Side-chain swaps in a minibinder against HxlR

The starting design is a 68-residue, three-helix minibinder modelled against HxlR, a bacterial helix-turn-helix transcriptional activator.

Target sequence: MEKIEKIEPNLCKIDDGLDTLTGKWKLPILLHIMKNGTMRFSDLTRAIPAITQKMLTKNLRELEEDDLISRFSYPTIPPKVEYSLTEHGKELELIIDALHEWGIKHREHIMKLFENKM

Starting binder sequence: SNAKKLAKRLLKILDDLVENYEKTGDLDKAKKGFKEAVEKLSKEGYPIIAQLALWTGNMFVEEVEKYQ

This is the structural model for those sequences.
């Protein structure tokens, strides 16, 4: 956990921020890579059907820039590109799990509130 | 561990976002208070954790907006 505070994310991208579409995909992407250990681009598009390829590319680049994932090209035939958690990404696992469970709980809560029609 | 303590702190910040919205019905005001708490995390040396908290709070905000 000590290494978490040494990672310097791009704070210029913490904007008005809570309603930006750019931010909503990073946690789901991290969760899938954390669960599967290693994933290709196509694996992620299948796992997150609502994300566009443009948004996936953008978010993967930003996660790599923040040192949460690494991109690896295997010298196979045909060549294979995969994404996995960095050491810093793995150190966040407990926090990422907790945040995911929180998100699920409150999504269901919001749905129930609006089922009662105000 | 430090990870568990930090997770509990993050969950408290997120729970406050929800609670403030439920008390006031004012999503913009709740977002403002949440943003301030997240910025404090960043200033304390947890900028990646602050960014993850921000992304997670966005999930809640988007669900609220979906039903408004």
């Amino acid at each position: 956990m000590e290494k978490i505070e040494k990672i310097e994310p791009n704070l210029c991208k913490i904007d008005d921020g809570l309603d930006t579409l750019t931010g909503k995909w990073k946690l789901p992407i991290l969760l899938h890579i954390m669960k599967n250990g290693t994933m290709r681009f196509s694996d992620l598009t299948r796992a997150i059907p609502a994300i566009t390829q443009k948004m996936l590319t953008k978010n993967l680049r930003e996660l790599e820039e923040d040192d949460l994932i690494s991109r690896f090209s295997y010298p196979t035939i045909p060549p294979k590109v995969e994404y996995s958690l960095t050491e810093h990404g793995k150190e966040l696992e407990l926090i990422i799990d907790a945040l995911h469970e929180w998100g699920i709980k409150h999504r269901e809560h919001i749905m129930k509130l609006f089922e009662n029609k105000m | 561990s430090n990870a568990k303590k930090l997770a509990k702190r993050l969950l408290k910040i997120l729970d406050d976002l929800v609670e403030n919205y439920e008390k006031t019905g004012d999503l913009d005001k709740a977002k403002k208070g949440f943003k301030e708490a997240v910025e404090k995390l960043s200033k304390e040396g947890y900028p990646i954790i602050a960014q993850l908290a921000l992304w997670t709070g966005n999930m809640f905000v988007e669900e609220v907006e979906k039903y408004q």

Binder helix 1 lies along target L94, I95, A98, L99 and W102, while helix 2 meets the target loop around L18. Helix 3 stretches from the target's N-terminal segment, past its K26, to its I110 and F114.

All structures and outcomes here are computational predictions, not measurements. Each variant is built on and compared with the reference, the best design so far. Residues belong to the binder unless assigned to the target.

How does L14Y+Y46I compare with the starting design?

Result: It greatly underperforms in silico. L14 originally rests against target W102, and Y46 against target E5. The variant has no reliable pose, so contacts cannot show which swap is responsible.

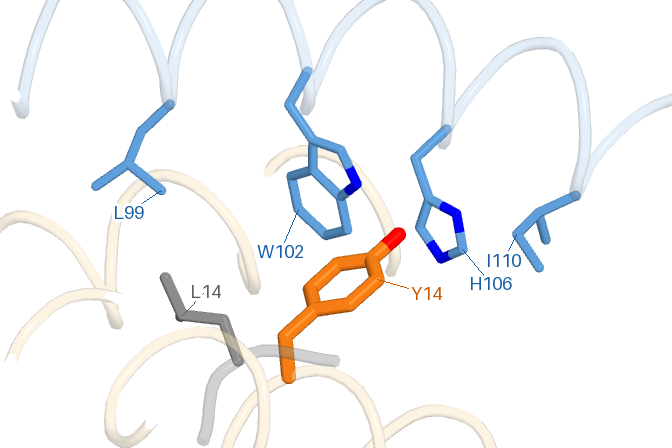
L14Y, with the old side chain gray and the new one orange, near target L99, W102, H106 and I110 in blue. Throughout, dashed lines are the polar contacts of just the one model drawn; only those that persist from model to model count as bonds in the text.

What happens with L14D+E63Y?

Result: This pair underperforms in silico by a wide margin and cannot be placed with confidence. It puts a charge where leucine meets target W102 and removes the acid that pairs with target R107. Either could be costly.

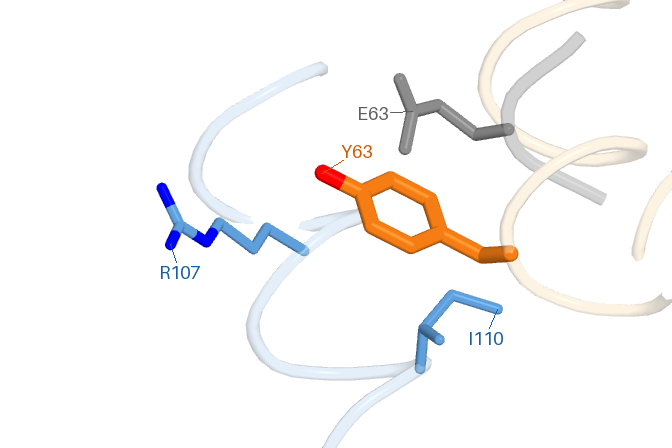
E63Y near target R107 and I110.

What does I48V do?

Result: It roughly matches the reference. I48 lies against target I7, whereas the shorter valine only grazes target D66 and L68. Elsewhere, I49 gains target L92 and Y67 loses target M111, changes that may offset each other.

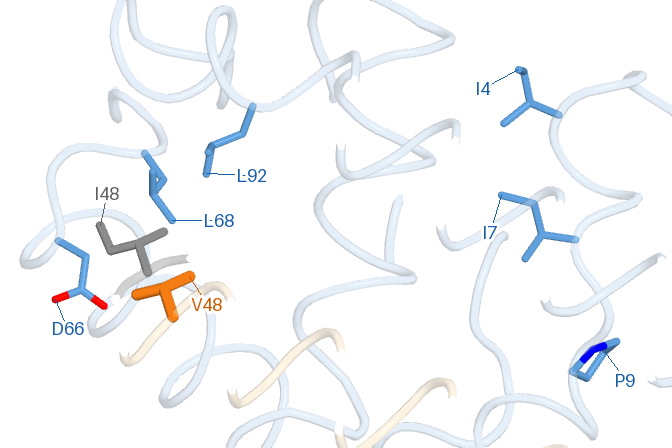
I48V with target I4, I7, P9, D66, L68 and L92.

How does A53L+N58L fare?

Result: It outperforms the starting design in silico and becomes the reference. Within helix 3, L53 brushes target L99, where alanine has no lasting contact. N58's hydrogen bonds to the backbone of target G17 and T20, and its packing against target L18, give way to a light touch on target T20. The binder shifts and I49 gains target L92. The new seating may matter, since the leucines' faint contacts explain little.

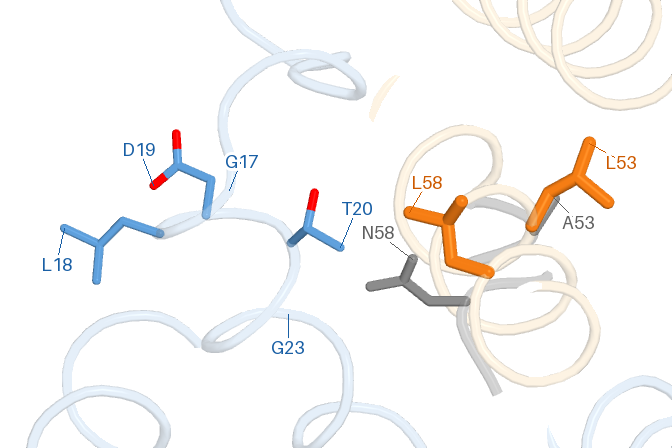
A53L+N58L with target G17, L18, D19, T20 and G23.

What follows from P47S?

Result: The variant is about level with the reference. At the start of helix 3, P47 now has no stable partner, and serine only skims target L18. The pose moves, but this position seems to contribute little.

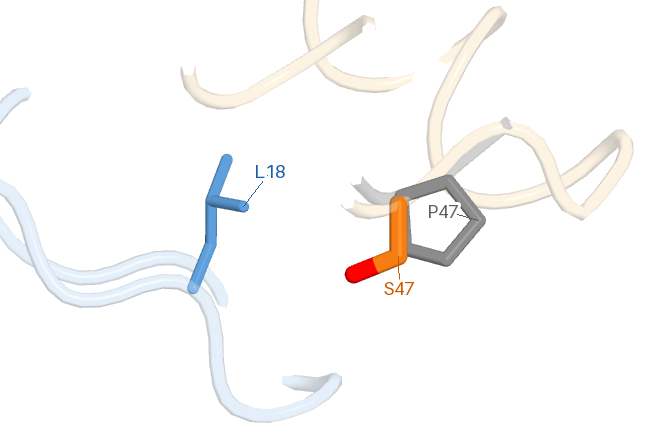
P47S near target L18, with the old binder laid onto the new pose.

What is the effect of E39K+F60Y?

Result: The pair outperforms the reference in silico, and both swaps are kept. E39 in helix 2 has no steady partner, while lysine just reaches target D15 and D16, whose negative charges should suit it. Y60 keeps phenylalanine's contacts with target W102 and I110, and W55 gains target T20. Neither swap can be credited alone.

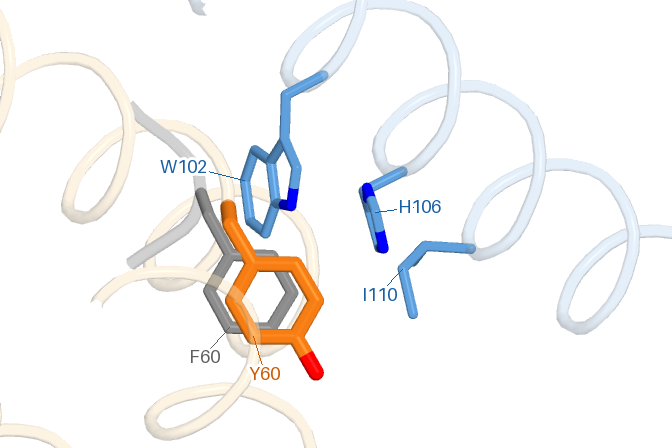
F60Y near target W102, H106 and I110.

How does T56P perform?

Result: It greatly outperforms the reference in silico and takes its place. T56 meets target L99 and W102, while proline meets target L27 and W102. K4, V38 and L54 gain target L94, L18 and G23 respectively, as A7 loses target I95 and W55 loses target T20 and G23. Proline usually disrupts helices, but here its compact nonpolar ring may fit the surface or reshape helix 3 favorably.

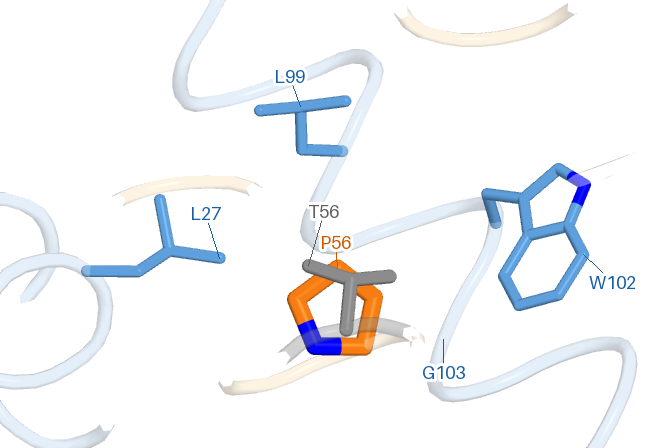
T56P among target L27, L99, W102 and G103.

What comes of L14F+M59R?

Result: In silico, it underperforms heavily. F14 keeps target W102 and adds target L99, while position 59 trades a glancing contact with target R107 for one with target H106. The binder shifts, gaining polar contacts with target K105 and H109, but L10, V38 and I48 lose target L99, L18 and L68 respectively. The larger ring may displace helix 1, or arginine may suit this basic stretch of the target poorly.

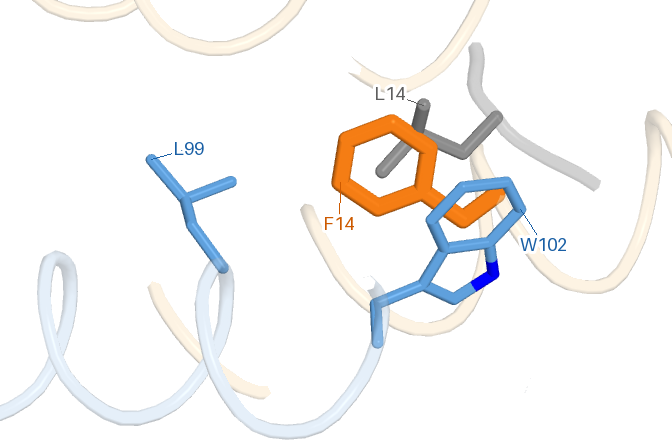
L14F beside target L99 and W102.

Where does P56V+E63W stand?

Result: It underperforms the reference by a large margin in silico. Valine meets target L99 instead of L27, keeping target W102, much as threonine does. E63 lies against target R107, I110 and M111, whereas tryptophan meets target G103 and R107 without a complementary charge. The pose shifts and Q51 loses its hydrogen bond to target K26. Losing proline probably contributes, though the swaps are not separated.

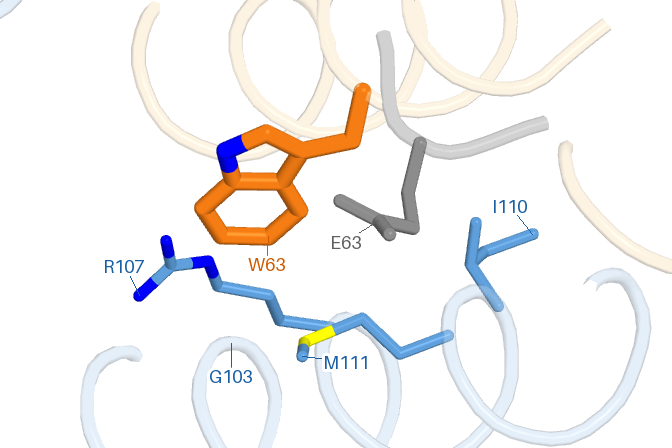
E63W with target G103, R107, I110 and M111.

How does A3S+Y67N compare?

Result: It performs about the same as the reference. Position 3 stays at the fringe of target E91, L94 and I95. N67 keeps target F114 but loses target I110, suggesting that a ring at this end of helix 3 is dispensable.

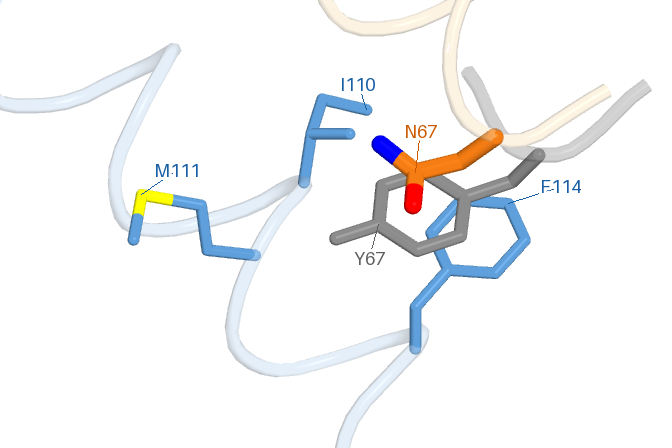
Y67N near target I110, M111 and F114.

What happens with K4W?

Result: There is no clear change. Both side chains rest on target L94, and the larger ring finds no additional partner.

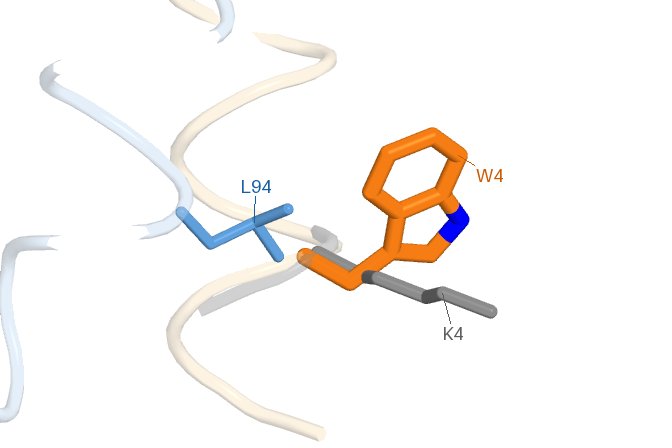
K4W beside target L94.

How does K39N+Y60D fare?

Result: The variant severely underperforms in silico, with no dependable pose. In the reference, K39 forms a salt bridge with target D16 and hydrogen-bonds to its backbone, while Y60 covers target W102 and I110. Losing the positive charge, replacing the ring with an acid, or both could explain the drop.

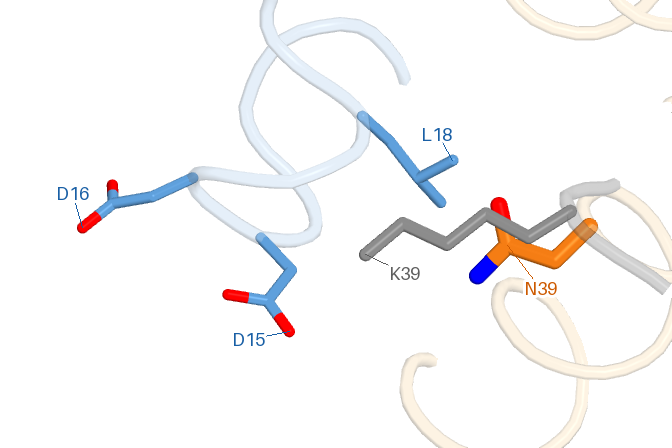
K39N near target D15, D16 and L18.

What does K35R do?

Result: It is on a par with the reference. K35 in helix 2 only brushes target L18 and T20, and arginine holds no steady contact, so little appears to be at stake.

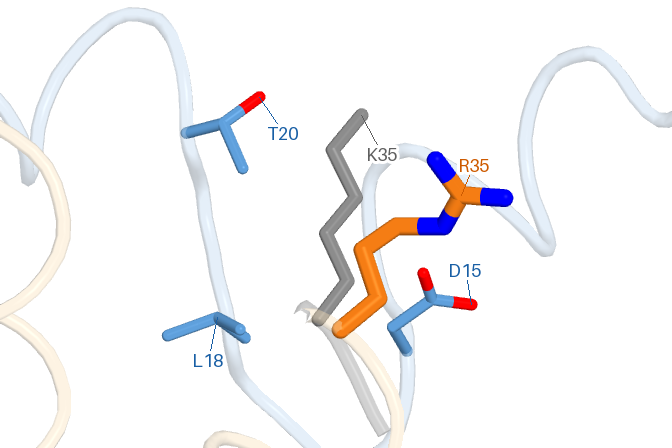
K35R with target D15, L18 and T20.

What is the effect of Y60F+V64E?

Result: The pair underperforms in silico. F60 keeps target I110 but loses target W102. V64 sits against target I110, whereas glutamate merely grazes target I110 and L113, a nonpolar patch that probably disfavors charge. E63 also loses its packing against target R107 and M111.

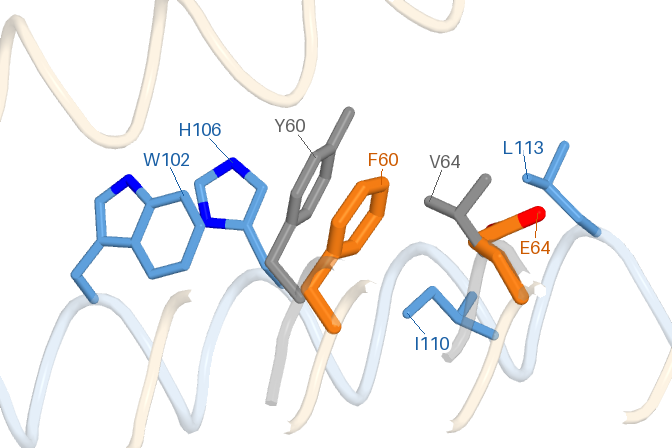
Y60F+V64E near target W102, H106, I110 and L113.

How does L54K+Y60F perform?

Result: In silico, it underperforms the reference. L54 lies across target L18, T20, G23 and K24. Lysine gives up the first two, forming a salt bridge with target D15 and a hydrogen bond to the backbone of target T22. F60 retains tyrosine's partners, but the binder shifts and V38 loses target L18. The polar gains may not repay the lost packing, although the missing tyrosine hydroxyl could also matter.

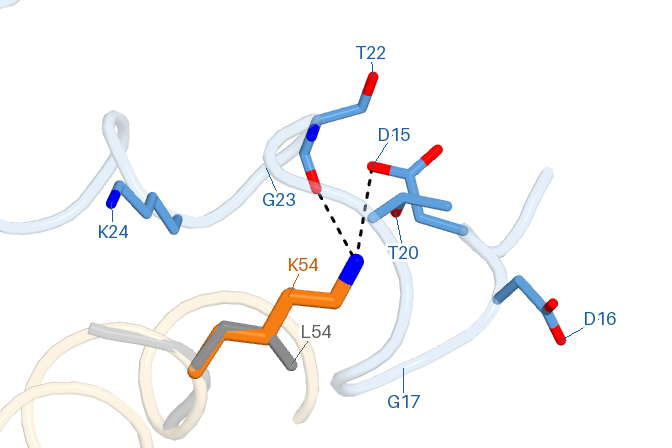
L54K with target D15, T20, T22, G23 and K24.

What follows from A3E?

Result: The outcome is essentially unchanged. Like alanine, glutamate hardly reaches target E91, L94 and I95, which fits a tolerant position at the edge of the interface.

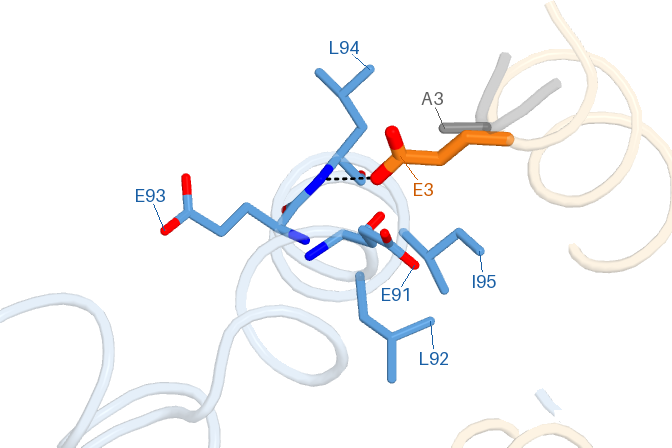
A3E near target E91 through I95.

Where does V18A+L58N stand?

Result: It roughly ties with the reference. A18 retains valine's contact with target W102, while position 58 leaves target T20 and skims target K24. Restoring asparagine at no evident cost hints that A53L matters more in the earlier pair, though no variant isolates it.

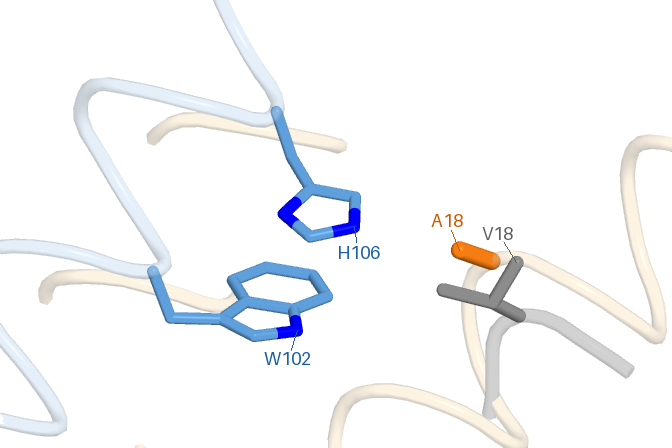
V18A beside target W102 and H106.

What comes of L52V+Y60W?

Result: This variant underperforms in silico. The shorter V52 keeps target L27 but loses target K26. W60 adds target H106 to tyrosine's contacts, yet W55 loses target H100 and I104, and E63 loses target M111. Either size change may disturb how helix 3 sits.

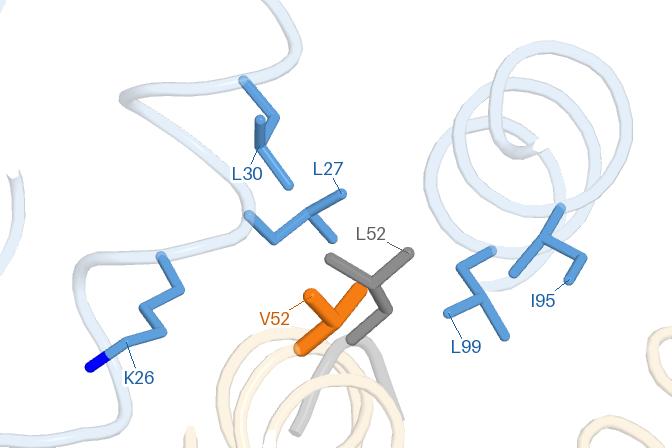
L52V among target K26, L27, L30, I95 and L99.

The best design overall carries E39K+A53L+T56P+N58L+F60Y. It greatly outperforms the starting design in silico, and its interface is predicted with confidence.

Final binder sequence: SNAKKLAKRLLKILDDLVENYEKTGDLDKAKKGFKEAVKKLSKEGYPIIAQLLLWPGLMYVEEVEKYQ

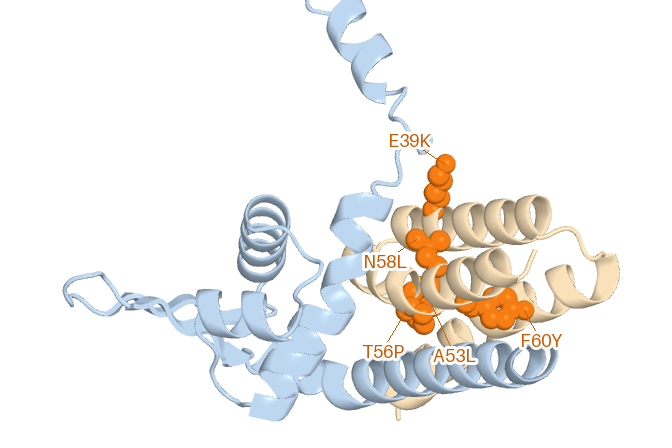
The final complex, with the target pale blue, the binder pale orange and side chains that differ from the start as orange spheres.

The predictions favor a largely nonpolar face around target L27, L99, W102 and I110. Helix 1 supplies L10, L11 and L14, and helix 3 supplies L52, W55, P56, Y60 and V64, with L54 covering the target's L18 to K24 region. Proline at 56 has the clearest support, as the only swap that improves the design alone. Tyrosine at 60 and leucine at 14 also appear preferred, though that evidence comes from paired swaps. Around this core, the modelled polar contacts join K39 to target D16, E62 to target K24, Q51 to target K26 and D15 to target W102.

Positions 3, 4, 35, 47 and 67 tolerate the swaps tried. The predictions disfavor variants that place an aromatic ring at 14, introduce charge at 14, 54, 60 or 64, or give up P56 or Y60. In these models, an extra salt bridge or a larger ring is a poor trade when it comes with lost packing elsewhere.